Side-chain swaps in a minibinder against Hneap_1265

The binder covered a mixed surface of helix and strand on the UPF0250 protein Hneap_1265 from Chromatiales. A target helix offered a tyrosine among charged side chains, while the neighbouring strands and loops offered hydrophobic side chains and exposed backbone groups.

Target sequence: MDEFLTDKELEIQKHNEEVKAEEAALERETLLEFPCQFPIKIMGPATDDFEAQIRALVTAQLGELPASVWKIRPSAKGNFVGMTLTFTATSKAQIDALYRAITAHPDVKMCL

Starting minibinder, 87 residues: SKKMVELKRKQGEVLEKVKEKVKKGEMTEKVDKELKREFVKVSRYYLEKLRKIYGPPKRVELMIKSMKRLEKVLEKWPFEEVAGLWQ

Backbone model:
Amino acid sequence: MDEFLTDKELEIQKHNEEVKAEEAALERETLLEFPCQFPIKIMGPATDDFEAQIRALVTAQLGELPASVWKIRPSAKGNFVGMTLTFTATSKAQIDALYRAITAHPDVKMCL
Amino acid sequence: SKKMVELKRKQGEVLEKVKEKVKKGEMTEKVDKELKREFVKVSRYYLEKLRKIYGPPKRVELMIKSMKRLEKVLEKWPFEEVAGLWQ
């Protein structure tokens, strides 16, 4: 059983090395260095109320920000809006709190 | 941030296929469903990788939760309607 796996053992070893390298890259990603520019993408219904409510949630978490931190895009037919916030993040806890606040809004359809 | 860039890159590959099919008038119901499935699979794969390797940081858990909401949108709306929002 084990003896006939010489070529397959090499394939498995190569695959395992690829998986290990991928895991190491994921580890580096979670070690964010602060401060950093951090983008958050938000999608929801294309209404003025939704946009205003998201801006208010972000202001409550981060304080007043210049309008330039936002990039707003409509969906192809205008039923949804995409809001991208790019802000200076100072801690992981700050990012987590912001995600929590945004995703608590029932009309948020995606936050990434 | 490198794995988030990779997630966005892989999502972008699927989204470019959507753009191409729309331009050619080839977004049939079958193609729409196939591209949605590919997008969801890629997105879940990278989010689960982030969660598996580093444990469940609060942000990744919330991103996974929001992905479930996006999947419900994709059940009701053509992929073309929302695909451009990832650019």

All structures were predicted, and every binding outcome was computed from them rather than measured. Each variant carried one swap in the binder and was compared with the current lead, initially the starting design.

1. E81→W, in helix 4, brought a large predicted loss. The glutamate had nestled against target S75, K77, N79 and F80, hydrogen-bonding to S75, N79 and the backbone of the loop between them. With tryptophan, the complex could not be modelled reliably. A bulky ring probably could not replace a carboxylate in this polar turn, and E81 stayed.

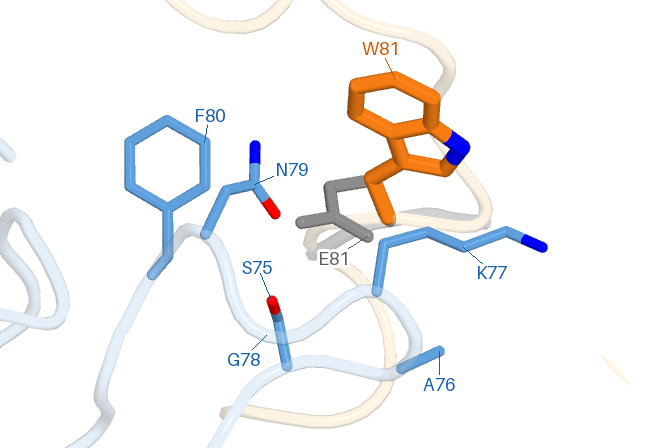
E81→W beside target S75 through F80, with the old side chain gray, the new one orange and target residues blue. Dashes in these pictures mark polar contacts in a single prediction; the discussion ignores those that don't recur across predictions.

2. K58→E, in helix 3, gave a predicted gain. The lysine had rested on target D96 but held its positive charge near target R100. Glutamate formed a salt bridge with R100, although it now faced a like charge in D96. Relief of the repulsion with R100 plausibly outweighed that cost. This variant became the current lead.

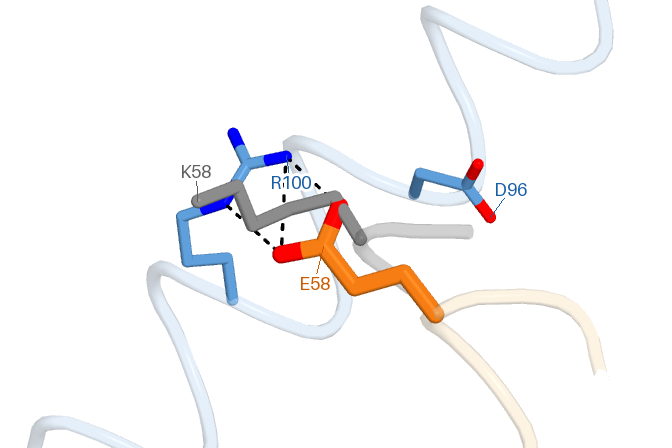
K58→E with target D96 and R100.

3. W77→Y, in the loop before helix 4, was predicted to be tolerated, with no clear change. Tyrosine lay against target N79 and F80 as tryptophan had, and binder K65 picked up a contact with target T103. Either aromatic ring seemed able to cover this patch. The lead kept W77.

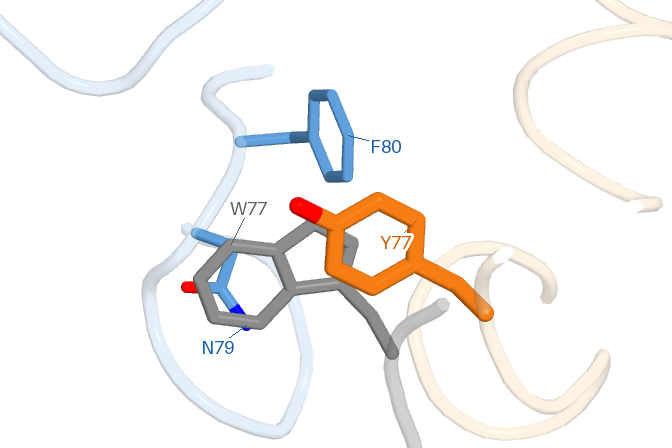
W77→Y with target N79 and F80.

4. With P57→D, in the loop before helix 3, predicted affinity was much higher. Proline had only grazed target K92, whereas aspartate formed a salt bridge with it, despite lying near the negative target D96. Binder R69 also gained packing on target T103. The new charge pair was the likeliest source of the improvement, and D57 was carried forward with E58.

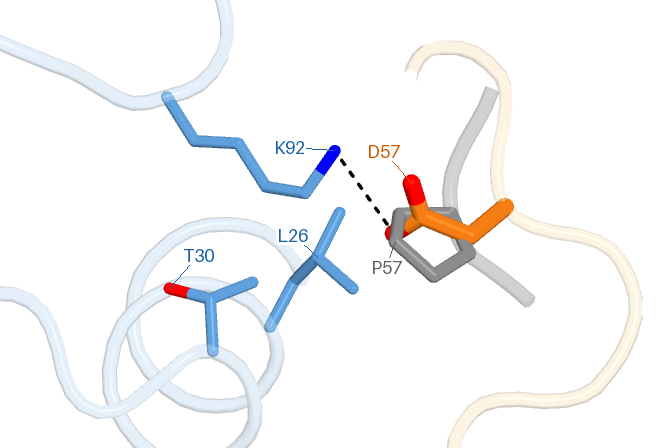
P57→D with target L26, T30 and K92.

5. S66→G, in helix 3, was predicted to be damaging. Serine had fitted against target M110 and C111 and hydrogen-bonded to the C111 backbone. Glycine made only glancing contact with target K109 and M110. Removing the side chain probably cost a snug polar fit, and glycine also tends to destabilize helices. S66 was retained.

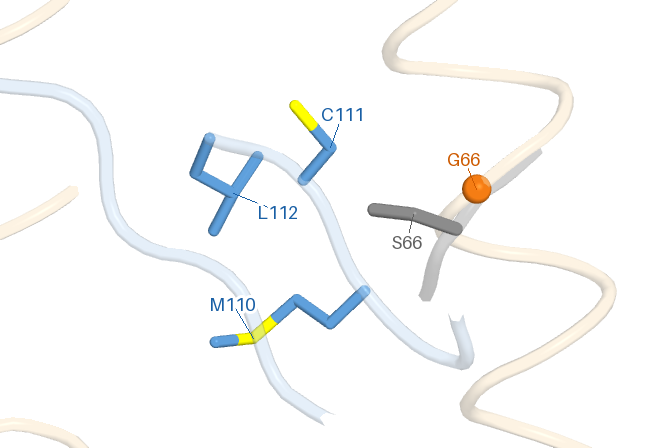
S66→G with target M110, C111 and L112.

6. R59→M, in helix 3, left predicted affinity about level. Arginine had leaned on target F38 and Y99. Methionine kept Y99, reached target K92 and I95, and made a hydrogen bond through its backbone to target D96, while binder M4 took up contact with F38. One set of contacts apparently offset the other, and the lead was unchanged.

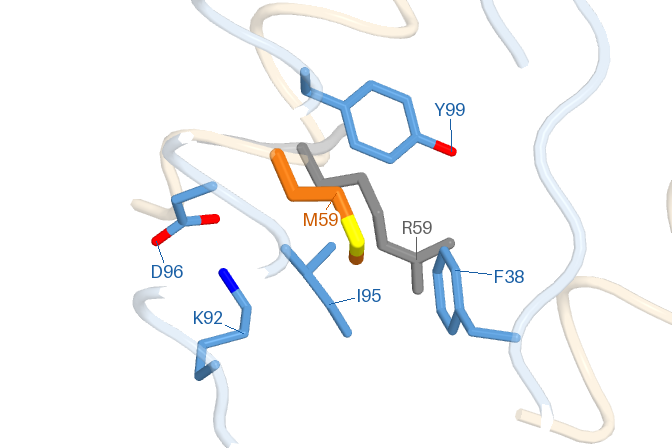
R59→M with target F38, K92, I95, D96 and Y99.

7. E58→I was predicted to be neutral. Isoleucine gave up the salt bridge to target R100 but packed against both R100 and target D96 without repelling either. Elsewhere, binder S66 gained contact with target L112, and binder L85 lost target P74. The salt bridge thus looked replaceable, suggesting that the earlier gain here owed something to removing lysine. E58 remained.

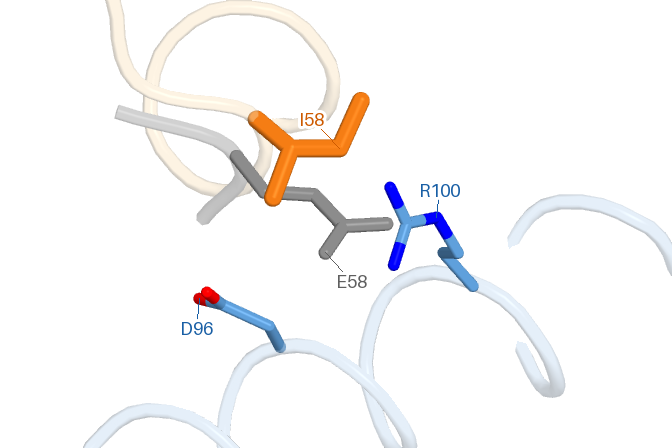
E58→I with target D96 and R100, the old binder overlaid on the new pose.

8. The W86→L variant, altered in helix 4, was predicted to bind more tightly. Leucine kept the packing on target M110, although the backbone hydrogen bond from this position to target K41 disappeared. The pose shifted: binder Y54 gained a hydrogen bond to the backbone of target T30, binder S66 reached target L112, and binder L85 left target P74. The smaller side chain may have let the whole binder settle better. L86 joined D57 and E58 in the current lead.

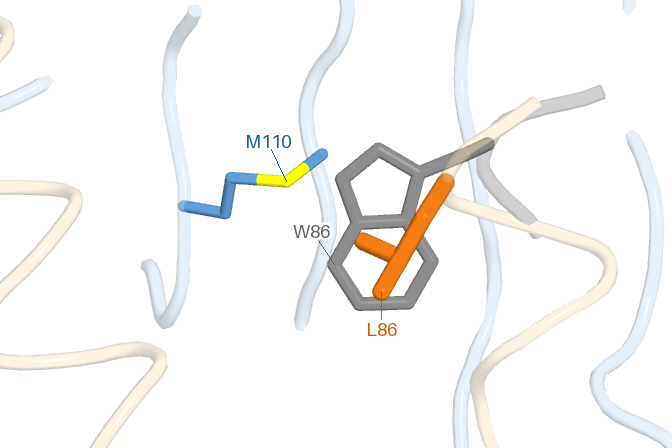
W86→L with target M110, the old binder overlaid on the new pose.

9. R51→K, in helix 2, made no appreciable difference to predicted affinity. Neither residue held a consistent contact with the target, and the positive charge was conserved, so the interface had little to respond to. The swap was not kept.

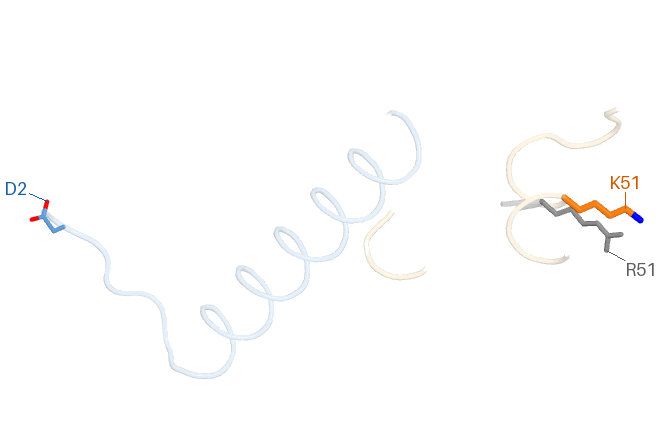
R51→K with target D2.

10. E58→Y produced a predicted loss. Tyrosine packed against target R100 and hydrogen-bonded to it, but gave up the salt bridge and the contact with target D96. Binder Y54 lost its hydrogen bond to target T30 and met target L26, while binder K65 left target T103. Since uncharged isoleucine had been tolerated in an earlier lead, the large ring was a likelier cause than lost charge alone. The lead kept E58.

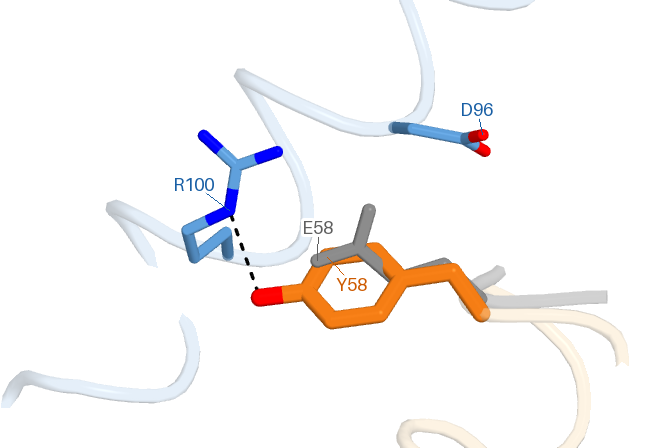
E58→Y with target D96 and R100.

11. K65→Q, in helix 3, was predicted to be tolerated without benefit. Glutamine rested on target T103 just as lysine had, which suggested that this contact did not depend on a positive charge. K65 stayed.

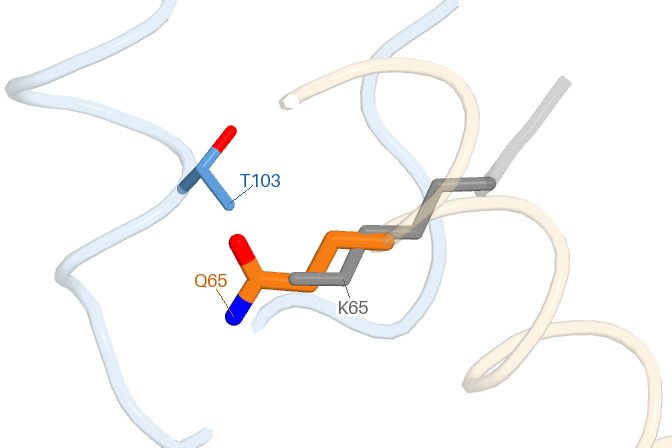
K65→Q with target T103.

12. After L62→D, in helix 3, predicted affinity was lower. Leucine had covered target Y99, R100 and T103. Aspartate formed a salt bridge with R100 but lost Y99, as did binder M63, and binder Y54 came away from target T30. The new charge pair apparently could not repay the loss of hydrophobic packing around Y99, and L62 was retained.

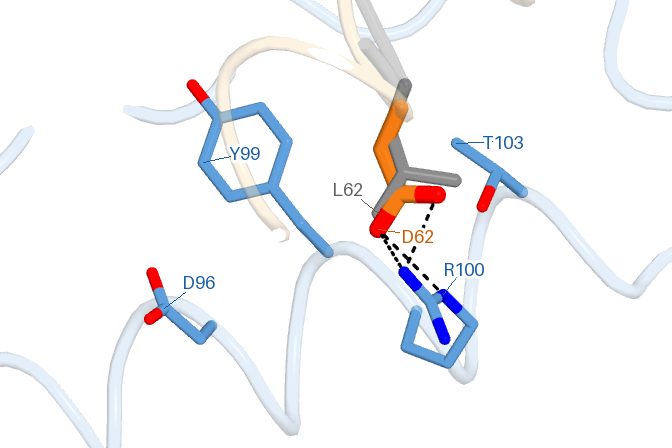
L62→D with target D96, Y99, R100 and T103.

13. The R69→Y variant, changed in helix 3, was predicted to bind more weakly. Arginine had hydrogen-bonded to the backbone of target T103, H105 and V108 and lain against T103 and target K109. Tyrosine kept only the K109 contact. Binder K65 also lost target T103, and binder S66 lost target L112, so the cost may have extended beyond the swapped position. The lead was unchanged.

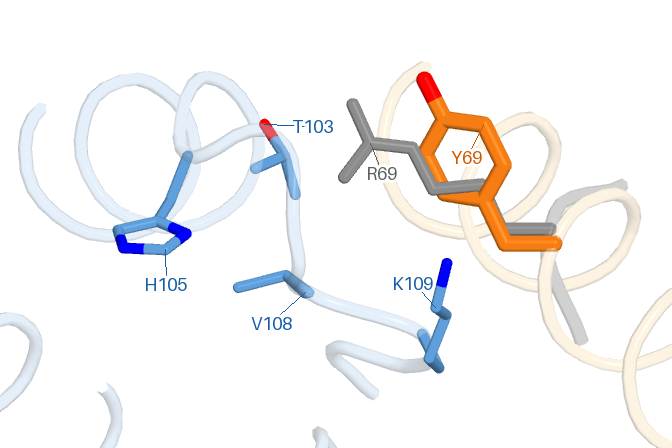
R69→Y with target T103, H105, V108 and K109.

14. M4→L, in helix 1, brought neither a predicted gain nor a loss. Methionine had touched target L26, while leucine merely brushed target T30. This contact appeared to contribute little, and M4 remained.

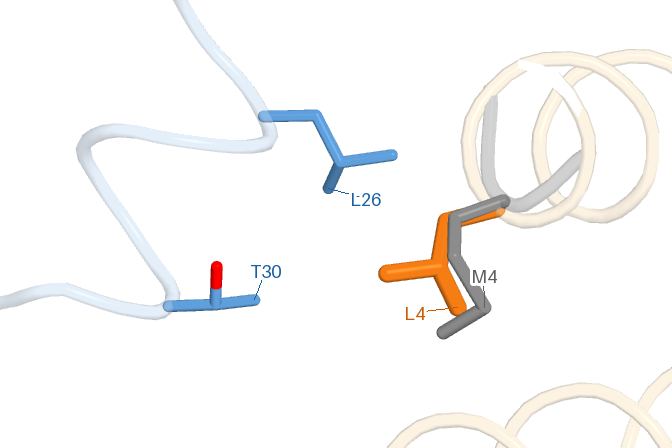
M4→L with target L26 and T30, the old binder overlaid on the new pose.

15. S66→M lowered predicted affinity. Serine's packing on target M110, C111 and L112 and its hydrogen bond to the C111 backbone gave way to a contact with target T103. Binder R69 gained target P106, but binder D57 lost its salt bridge to target K92, and binder Y54 lost target T30. Methionine was probably too long for this site, just as glycine had offered too little. S66 stayed.

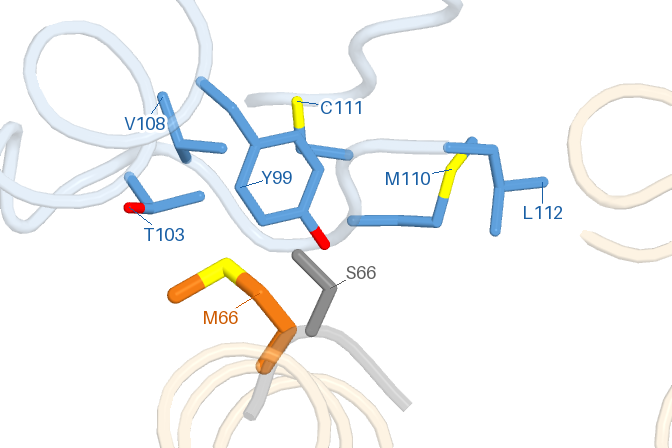
S66→M with target Y99, T103, V108, M110, C111 and L112.

16. R69→I left predicted affinity essentially unchanged. Like tyrosine, isoleucine kept only target K109 and lost arginine's hydrogen bonds to the target backbone. Binder L70 gained packing on target M110 as binder S66 lost it, and binder L62 and K65 left target T103. The missing hydrogen bonds alone therefore could not account for the tyrosine result, and the contacts did not clearly explain why the two swaps differed. The lead kept R69.

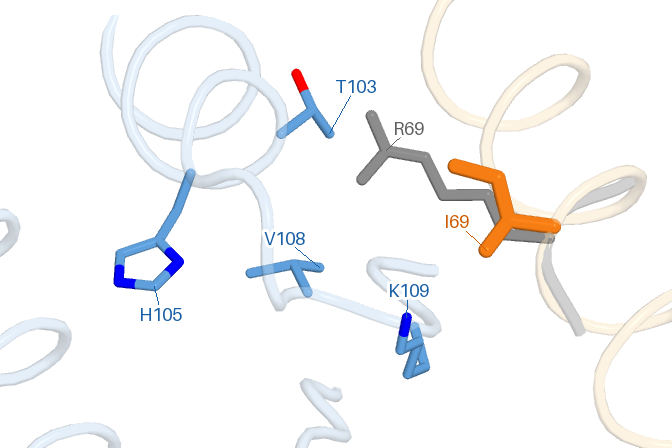
R69→I with target T103, H105, V108 and K109.

The best design overall was variant 8, P57→D/K58→E/W86→L, with a confidently modelled interface and a predicted affinity far above that of the start.

Final sequence: SKKMVELKRKQGEVLEKVKEKVKKGEMTEKVDKELKREFVKVSRYYLEKLRKIYGPDERVELMIKSMKRLEKVLEKWPFEEVAGLLQ

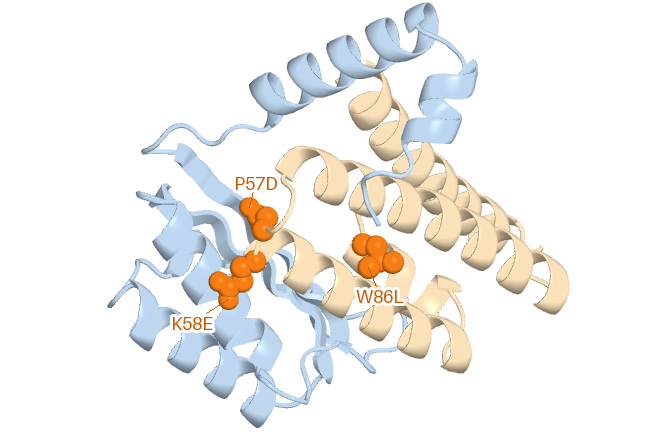
The final complex, with the target pale blue, the binder pale orange and the side chains that differ from the start as orange spheres.

Taken together, the predictions favored a binder that engaged this target mainly through helices 3 and 4. Near the start of helix 3, they favored aspartate at binder position 57 to pair with target K92, and glutamate or isoleucine at 58 beside target R100. Further along, they favored hydrophobic leucine at binder position 62 over target Y99 and small, polar serine at 66 against the backbone of target C111. In helix 4, they favored glutamate at 81 for the target turn from S75 to N79, and leucine over tryptophan at 86 on target M110. Binder V73, V82 and L85 covered target M43 and F80 in the final model, but were never varied.

Binder positions 4, 51, 59, 65 and 77 each tolerated the one alternative tried, and 69 accepted arginine or isoleucine. The choices to avoid in the binder, according to the predictions, were lysine at 58, aspartate at 62, glycine or methionine at 66, tyrosine at 58 or 69, and above all tryptophan at 81.